# Editing a nanobody against an Lrp/AsnC ligand binding domain

A lone arginine stood out in this site, its only positively charged residue, on a strand that continued through isoleucine, threonine, serine and leucine. The target was an Lrp/AsnC ligand binding domain-containing protein from Pseudomonadota, and the binder was a 116-residue nanobody. All structures and outcomes here were computed, and none was measured.

Target sequence: MINDRALGLGFGAVLFVQLKGTTQEEILAFEQALTDVKEIAQAQRLFGEPDYLLHVHTADLTSYQRLYDEKLSNLPNVARITSTLVMKELDLG

Starting nanobody: EVQLVESGGGQVETGGSLRLSCQASGSTSSIDAMAWFRQRPGKEREFVATIIFRYGLTTYGSSVKGRFTISRDNAKSTVYLQMNSLKPEDTAVYYCYAEANMKLSWGQGTQVTVSS

Structure prediction before any mutation:
């Protein structure tokens, strides 16, 4: 994984996503939509809560807010998104 | 919609403390997370602290960790930022931020000035 700070992409967030439904079709719709959002660097499906963690990188806060309003808020099958902002990212491996 | 009003800003000496409050109104039951950001003179707005309501998870910017504490009222419409060991570098306009029903909201900001 490339360190986005080293490439001038210094703003990161981890999004906690709860889905509306978890049928195979509903999960597929959500996951397919993620591939259209280049700022999502990783997505992890979890057992339990939340349903997904998304790792999002943008250049700055303004870019994050735009991404949120234009793309993240419109992802299909999403009941709730909350974000925590990444202060420091360590590449340990 | 959620509206946010900050209070508690003011002038304080280096080493002093202030407690900021952010009162949310409107559709407050839909709030999922609240946070504090600040804008120092000549700088872009930067992250200070977040609390995610469902999990009780708090995170902090590196320059404030150990000195600032974000917390929340049991009524769940107000968050606080306790700022201890204040430094001149903490001088900024502090903004409240909320994520509710997949929308982002900002308050108007409150000035904190730390004098040497």
């Amino acid at each position: 994984m490339i360190n986005d700070r080293a490439l001038g992409l210094g703003f990161g967030a981890v999004l906690f996503v709860q889905l509306k439904g978890t049928t195979q079709e509903e999960i597929l719709a959500f996951e397919q939509a993620l591939t259209d959002v280049k700022e999502i660097a990783q997505a992890q499906r979890l057992f339990g809560e939340p349903d997904y963690l998304l790792h999002v990188h943008t250049a700055d806060l303004t870019s994050y807010q735009r991404l949120y309003d234009e793309k993240l808020s419109n992802l299909p099958n999403v009941a709730r998104i909350t974000s925590t902002l990444v202060m420091k990212e360590l590449d340990l491996g | 919609e959620v509206q946010l009003v900050e209070s508690g800003g003011g002038q304080v000496e280096t080493g002093g403390s202030l407690r900021l409050s952010c009162q949310a109104s409107g559709s407050t039951s839909s709030i999922d997370a609240m946070a504090w950001f600040r804008q120092r003179p000549g700088k872009e707005r930067e992250f200070v602290a977040t609390i995610i309501f469902r999990y009780g998870l708090t995170t902090y910017g590196s320059s404030v960790k150990g000195r600032f504490t974000i917390s929340r009222d049991n009524a769940k419409s107000t968050v606080y930022l306790q700022m201890n060991s204040l430094k001149p570098e903490d001088t900024a306009v502090y903004y409240c931020y909320a994520e509710a029903n997949m929308k982002l909201s900002w308050g108007q900001g409150t000035q904190v000035t730390v004098s040497s």

Numbering runs sequentially along each chain, without an antibody numbering scheme. Each variant was made from the current lead, the best design up to that point, and compared with it.

## 1. Ala33Thr

The binder's Ala33, in CDR1, only grazed the target's Thr82. In the Ala33Thr variant, the predicted interaction with the target was preserved, and the starting design stayed the lead.

Thr33 formed a hydrogen bond to the backbone of target Ser83, while binder Glu99 traded its packing on Ser83 for packing on target Tyr68. The small hydroxyl-bearing side chain evidently fitted beside the strand, but brought no net gain.

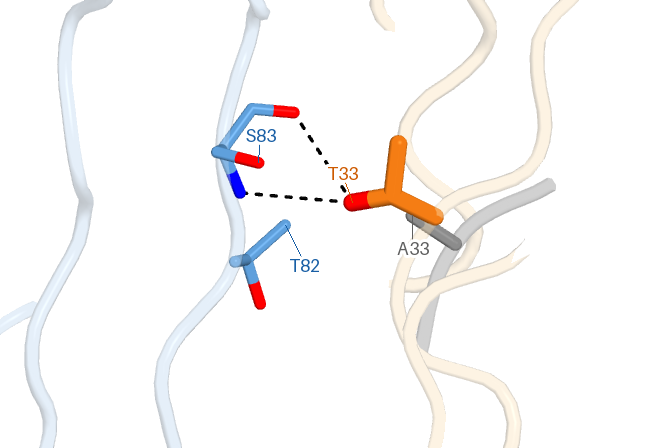
Ala33Thr beside target Thr82 and Ser83, with the old side chain gray, the new one orange and target residues blue. Dashes in these pictures mark polar contacts in a single prediction; the description keeps to bonds found in a majority of the models.

## 2. Met102Ser

Met102, in the binder's CDR3, lay against the target's Ser73, Val78 and Ile81. With Met102Ser, recognition of the target was predicted to deteriorate sharply.

The variant could not be placed with confidence, so its contacts were unknown. Serine is short and polar, and probably left uncovered the greasy valine and isoleucine surface that methionine had reached.

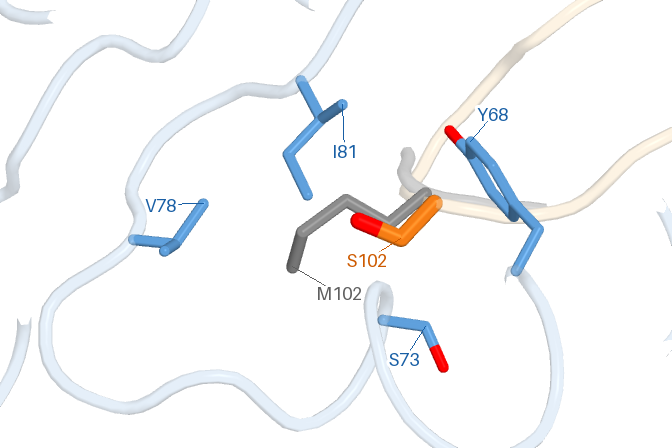
Met102Ser with target Tyr68, Ser73, Val78 and Ile81.

## 3. Thr59Ser

The binder's Thr59, in CDR2, was hydrogen-bonded to target Thr84. Assessed computationally, Thr59Ser performed like the current lead and was not adopted.

Ser59 lost the bond and merely brushed target Leu85, and binder Glu99 stopped packing on target Ser83. Neither the threonine's methyl group nor its hydrogen bond seemed to matter much.

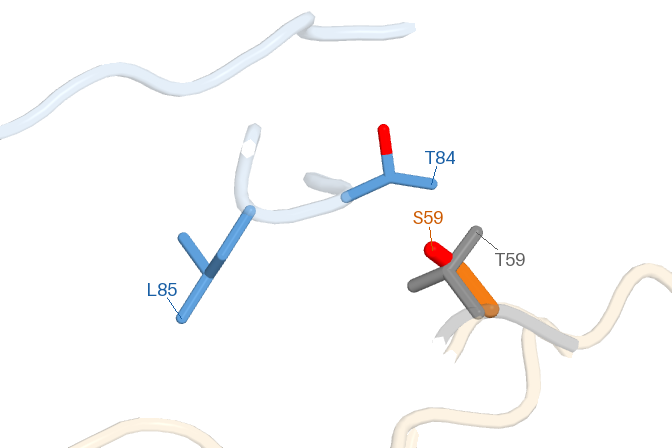
Thr59Ser with target Thr84 and Leu85.

## 4. Asp32Tyr

Asp32, in the binder's CDR1, rested against the target's Arg80 and Thr82. Asp32Tyr appeared to impair predicted binding severely.

No reliable pose emerged. The edit removed a negative charge beside an arginine and introduced a bulky ring, and either could have been responsible.

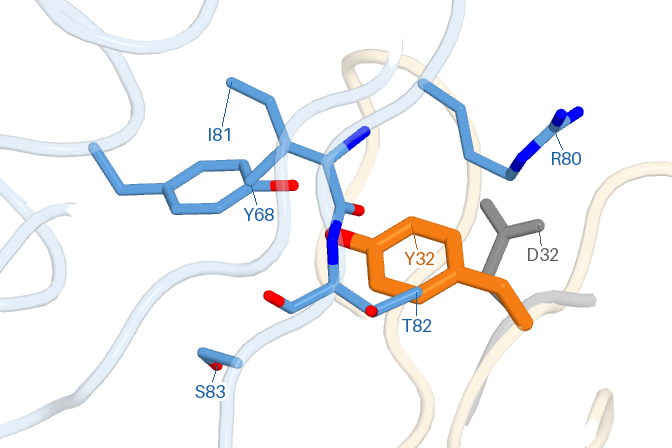
Asp32Tyr laid onto the earlier design's pose, with target Tyr68, Arg80, Ile81, Thr82 and Ser83.

## 5. Glu99Val

The binder's Glu99, in CDR3, packed on target Ser83 and hydrogen-bonded to both its side chain and its backbone. For Glu99Val, the computed call was much worse.

The model found no convincing arrangement of the complex. Valine has neither glutamate's reach nor its hydrogen-bonding oxygens, so the edit probably removed an anchor on the target strand.

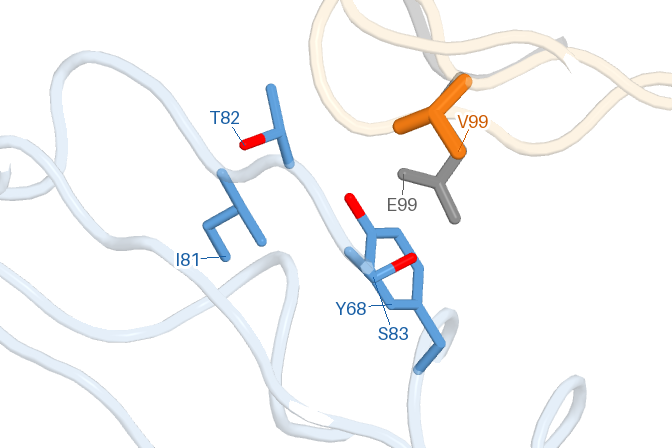
Glu99Val with target Tyr68, Ile81, Thr82 and Ser83.

## 6. Met102Phe

This edit placed an aromatic ring where the binder's Met102 met target Ser73, Val78 and Ile81. In the Met102Phe variant, the modelled interaction was maintained, and methionine was kept.

Phe102 covered the same residues, and binder Tyr55 picked up a contact with target Pro50. Set beside the serine result, this suggested that the position needed hydrophobic bulk but was flexible about its shape.

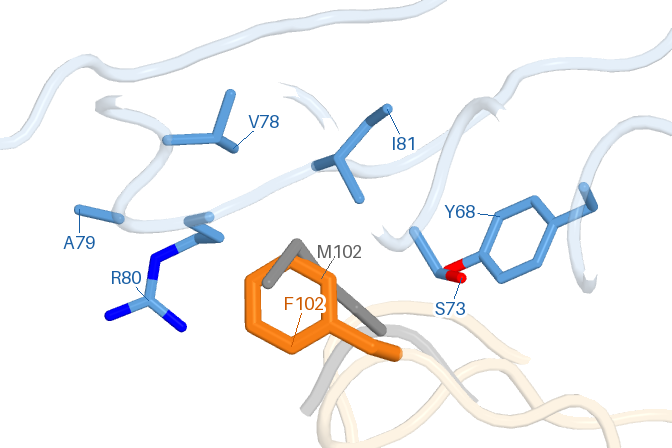
Met102Phe with target Tyr68, Ser73 and Val78 through Ile81.

## 7. Asp32Glu

This edit lengthened the binder's Asp32, which lay on target Arg80 and Thr82, by one methylene group. With Asp32Glu, recognition was predicted to improve, and the variant became the current lead.

Glu32 packed on Thr82 and hydrogen-bonded to it. Binder Arg54 came to rest on target Arg80, while binder Met102 lost touch with target Ser73. The added length probably let the carboxylate reach the threonine while keeping a negative charge near both arginines.

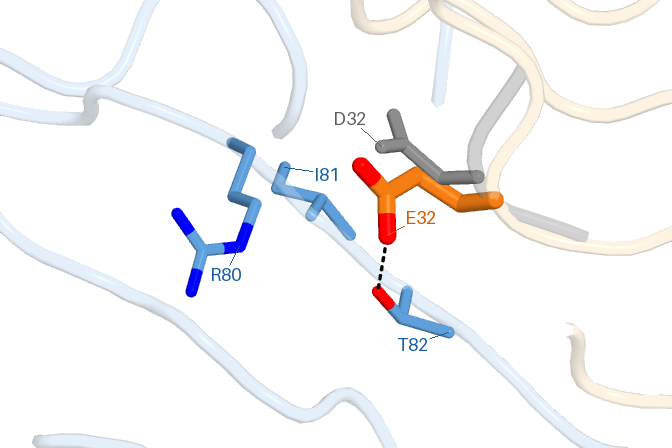
Asp32Glu with target Arg80, Ile81 and Thr82.

## 8. Ala33Thr + Ile52Val

In the current lead, the binder's Ala33 just reached target Ser83, and its CDR2 residue Ile52 packed on target Thr84. Ala33Thr + Ile52Val outperformed that lead in prediction, and both edits were carried forward.

Thr33 again bonded to the Ser83 backbone, and binder Glu99 gave up its own bond to that backbone. Val52 kept the Thr84 contact. New packing joined binder Phe37 to target Phe11, binder Tyr55 to target Thr82, and binder Leu57 to target Phe16.

A smaller residue at 52 may have let CDR2 settle closer. However, Ile52Val was never tested alone, and Ala33Thr had been neutral only in a different background, so the credit belonged to the pair.

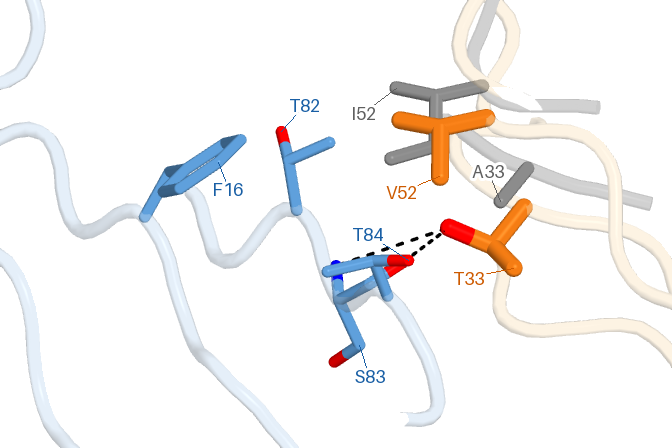
Ala33Thr + Ile52Val with target Phe16, Thr82, Ser83 and Thr84.

## 9. Glu32Val

The binder's Glu32 packed on target Thr82 and shared a hydrogen bond with it. Glu32Val appeared to do great harm to predicted binding.

Val32 still lay against target Arg80 and Thr82, but could offer neither charge nor a side-chain hydrogen bond. CDR2 also shifted: Arg54 left target Arg80, Tyr55 left target Thr82, and Leu57 moved from target Phe16 to Thr84. Together with the tyrosine result, this suggested that the position called for an acid, and that packing could not substitute.

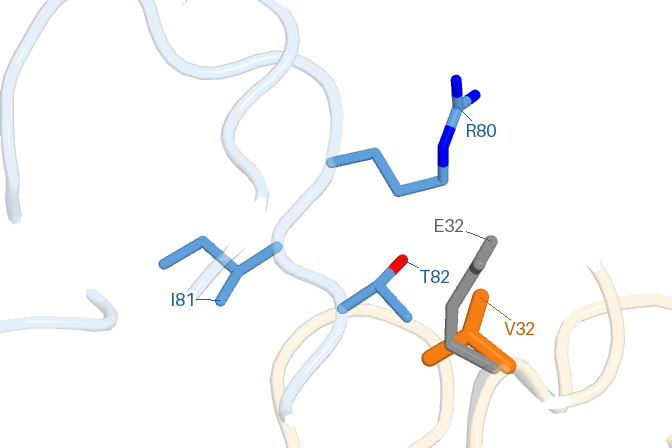
Glu32Val with target Arg80, Ile81 and Thr82.

## 10. Glu99Tyr

At this stage the binder's Glu99 leaned on target Tyr68 and hydrogen-bonded to target Ser83. For Glu99Tyr, the predicted verdict was far worse.

The variant had no dependable pose. Tyrosine can form hydrogen bonds, but its rigid, uncharged ring probably could not stand in for a flexible carboxylate between the target's helix and strand.

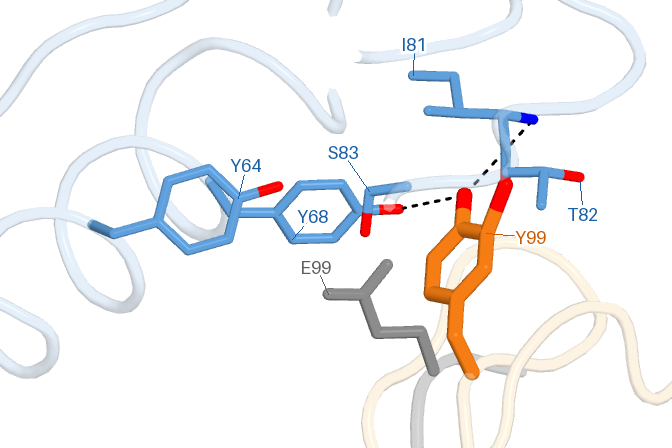
Glu99Tyr with target Tyr64, Tyr68, Ile81, Thr82 and Ser83.

## 11. Thr33Leu

The binder's Thr33 was hydrogen-bonded to the backbone of target Ser83. In the Thr33Leu variant, the computed interaction was weakened, so threonine stayed.

Leu33 packed on Ser83 without the bond, and binder Leu57 came away from target Phe16. Since alanine had matched threonine earlier, leucine's bulk against the strand may have mattered as much as the missing hydroxyl.

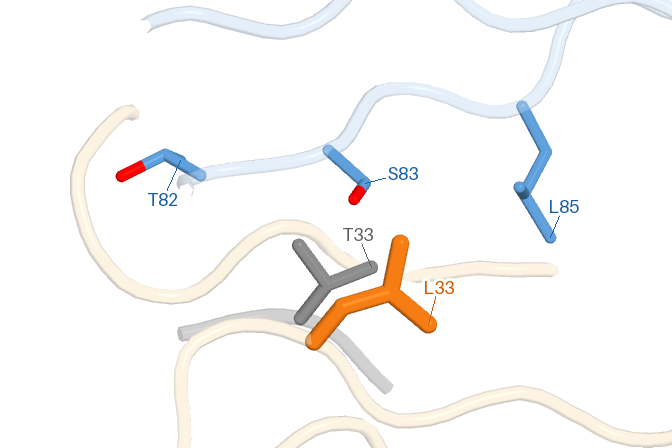
Thr33Leu with target Thr82, Ser83 and Leu85.

## 12. Tyr55Met

Tyr55, in the binder's CDR2, spanned the target's Phe16 and Thr82. With Tyr55Met, recognition was expected to deteriorate.

Met55 held on to Phe16 but not Thr82, and binder Leu57 slid from Phe16 to target Thr84. A broad ring probably bridged these neighboring strand residues better than a narrow, flexible chain could.

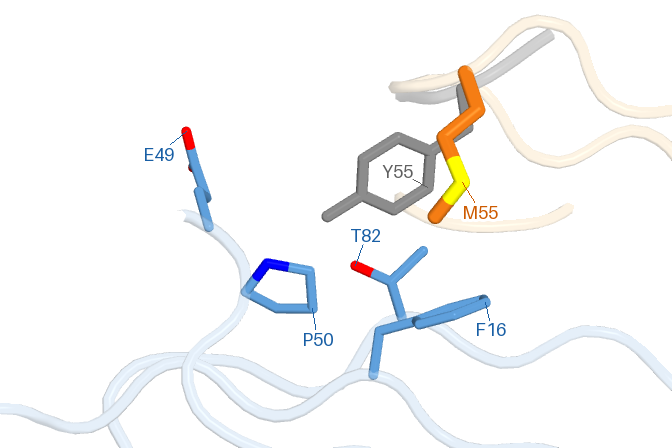
Tyr55Met with target Phe16, Glu49, Pro50 and Thr82.

## 13. Tyr55Leu + Leu57Met

The binder's Tyr55 and Leu57, both in CDR2, shared target Phe16, with the tyrosine also covering target Thr82. Tyr55Leu + Leu57Met underperformed the current lead in the model.

Leu55 touched only Phe16, and Met57 packed on target Thr84. The resemblance to the previous variant was consistent with a preference for tyrosine at 55, although the effects of these edits could not be separated.

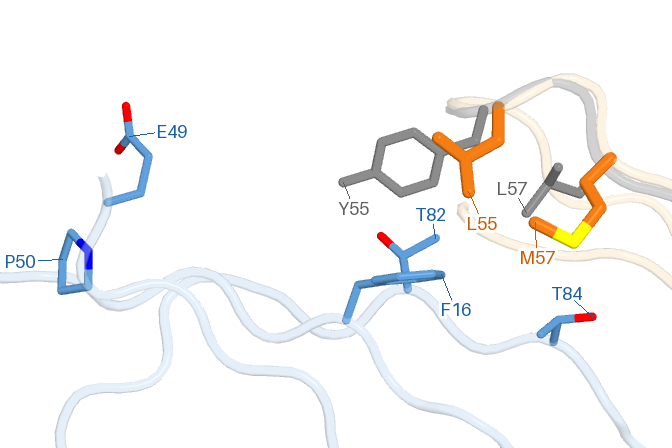
Tyr55Leu + Leu57Met with target Phe16, Glu49, Pro50, Thr82 and Thr84.

## 14. Ala35Ser

The binder's Ala35, at the end of CDR1, made only glancing contact with target Leu85. Ala35Ser appeared to improve predicted binding, and the variant became the current lead.

Ser35 itself made no lasting contact with the target. Binder Glu99, however, gained a hydrogen bond to target Tyr68 and packing on target Ile81 and Thr82. The benefit was probably indirect, perhaps through the new hydroxyl helping to position Glu99, though the contacts did not reveal how.

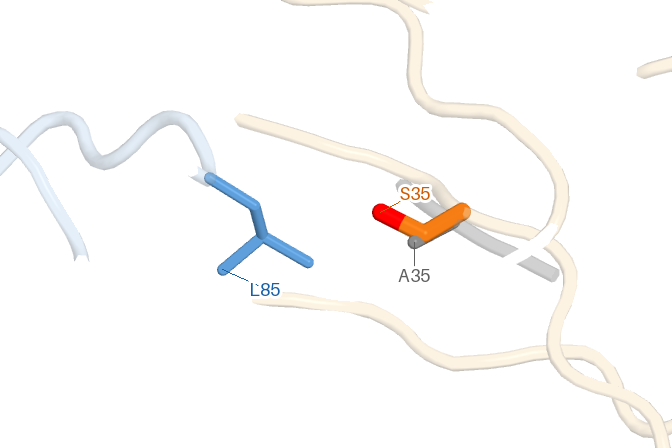
Ala35Ser with target Leu85.

## 15. Glu32Asp + Leu57Ser

The binder's Glu32 lay on target Arg80 and Thr82 and hydrogen-bonded to the latter, while its Leu57 packed on target Phe16. For Glu32Asp + Leu57Ser, the computed call was much worse.

Asp32 formed a salt bridge with Arg80 but lost the bond to Thr82, and Ser57 had no persistent contact. Binder Tyr55 left Thr82, and binder Glu99 lost its bond to target Tyr68 and its packing on target Ile81.

The salt bridge did not compensate, nor did new contacts from binder Val52, Thr59 and Met102. Aspartate had already trailed glutamate, and removing leucine's hydrophobic cover may have added to the loss, but their shares were unknown.

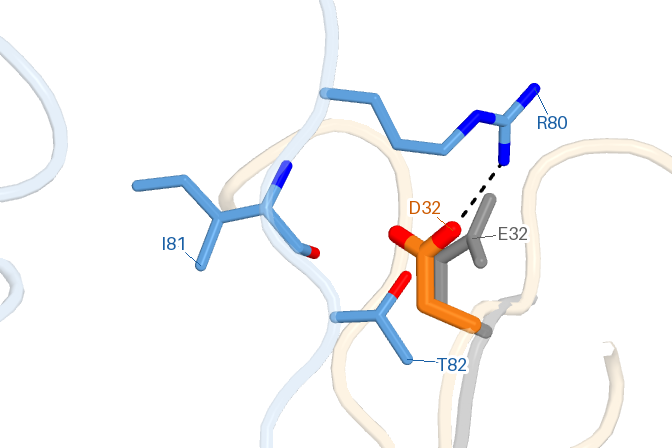
Glu32Asp with target Arg80, Ile81 and Thr82.

## 16. Leu57Ile + Glu99Asn

The binder's Leu57 rested on target Phe16. Its Glu99 hydrogen-bonded to target Tyr68 and Ser83 and packed along Ile81 and Thr82. In the Leu57Ile + Glu99Asn variant, the predicted interaction was greatly weakened.

No trustworthy pose was obtained. Asparagine is polar but shorter than glutamate and uncharged, and the earlier results at 99 made it the likelier cause. A contribution from the branched isoleucine could not be excluded.

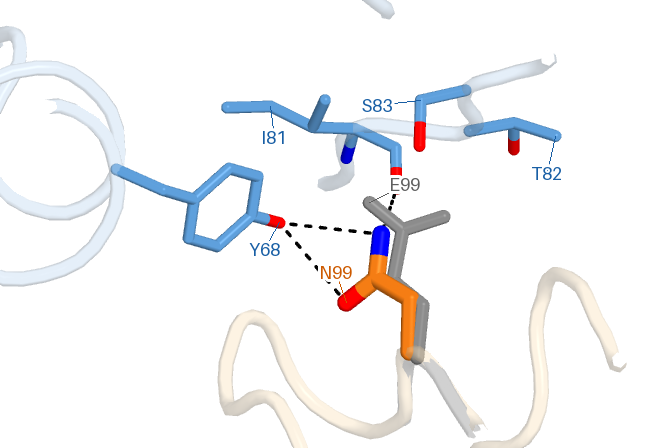
Glu99Asn with target Tyr68, Ile81, Thr82 and Ser83.

## 17. Gly56Asp

Gly56, in the binder's CDR2, had no regular contact with the target. With Gly56Asp, recognition was predicted to continue essentially unaltered, and glycine was retained.

Asp56 also stayed clear of the target, which probably explained why the charge was tolerated. Binder Leu57 lost its packing on target Phe16, suggesting that this contact alone was not decisive.

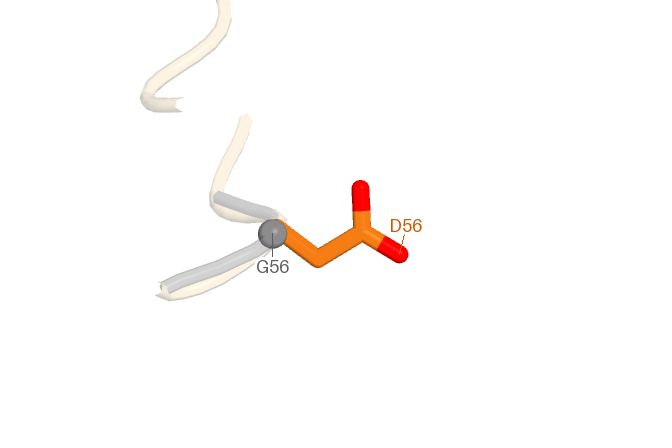
Gly56Asp, with no target residue close enough to be drawn.

## 18. Tyr97Trp

The binder's Tyr97, in CDR3, lightly touched the target's helical Tyr64 and Gln65. Tyr97Trp performed like the current lead in prediction and was not carried forward.

Trp97 only skimmed Gln65. The larger ring apparently found no additional surface to cover.

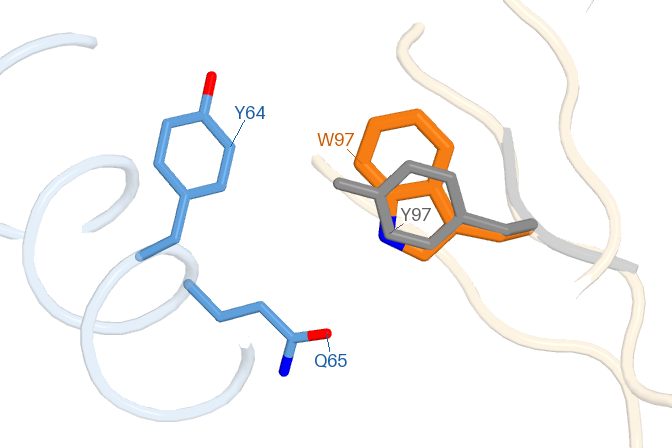
Tyr97Trp with target Tyr64 and Gln65.

## The resulting design

The best design overall was variant 14, carrying Asp32Glu + Ala33Thr + Ala35Ser + Ile52Val. It was predicted to bind far better than the starting nanobody, although confidence in its modelled interface was only moderate.

Final sequence: EVQLVESGGGQVETGGSLRLSCQASGSTSSIETMSWFRQRPGKEREFVATIVFRYGLTTYGSSVKGRFTISRDNAKSTVYLQMNSLKPEDTAVYYCYAEANMKLSWGQGTQVTVSS

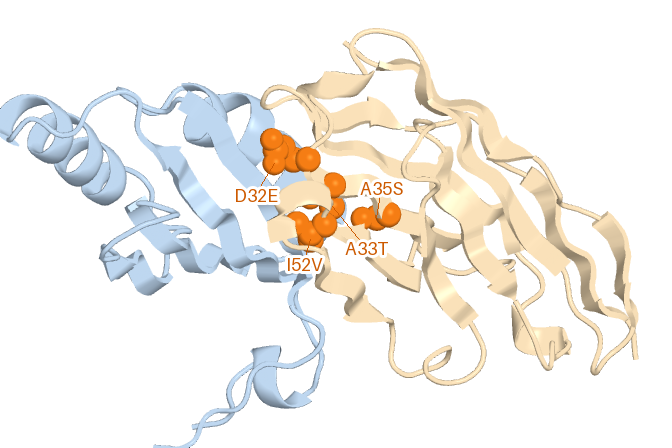
The whole final complex, with the target pale blue, the binder pale orange and side chains that differ from the start shown as orange spheres.

## What this target wants from a binder

The predictions favored long acidic side chains along the target strand from Arg80 to Ser83. Binder Glu32 bonded to target Thr82 beside Arg80, and binder Glu99 linked target Ser83 with Tyr68. Small residues suited the supporting positions: serine at 35, and threonine at 33 paired with valine at 52.

Around this polar center, the predictions favored hydrophobic cover, with binder Tyr55 across target Phe16 and Thr82, and methionine or phenylalanine at 102 against target Ile81. Binder Leu57 was only ever changed alongside another edit, so its importance remained uncertain. Binder Phe37, Arg45, Phe47, Leu104 and Trp106 collectively covered target Phe11, Leu61, Gln65, Tyr68 and Leu85, but were never varied. Positions 56, 59 and 97 tolerated the edits tried.

The predictions argued against uncharged replacements at 32 or 99, a small polar residue at 102, a bulky hydrophobe at 33 and an aliphatic chain in place of Tyr55.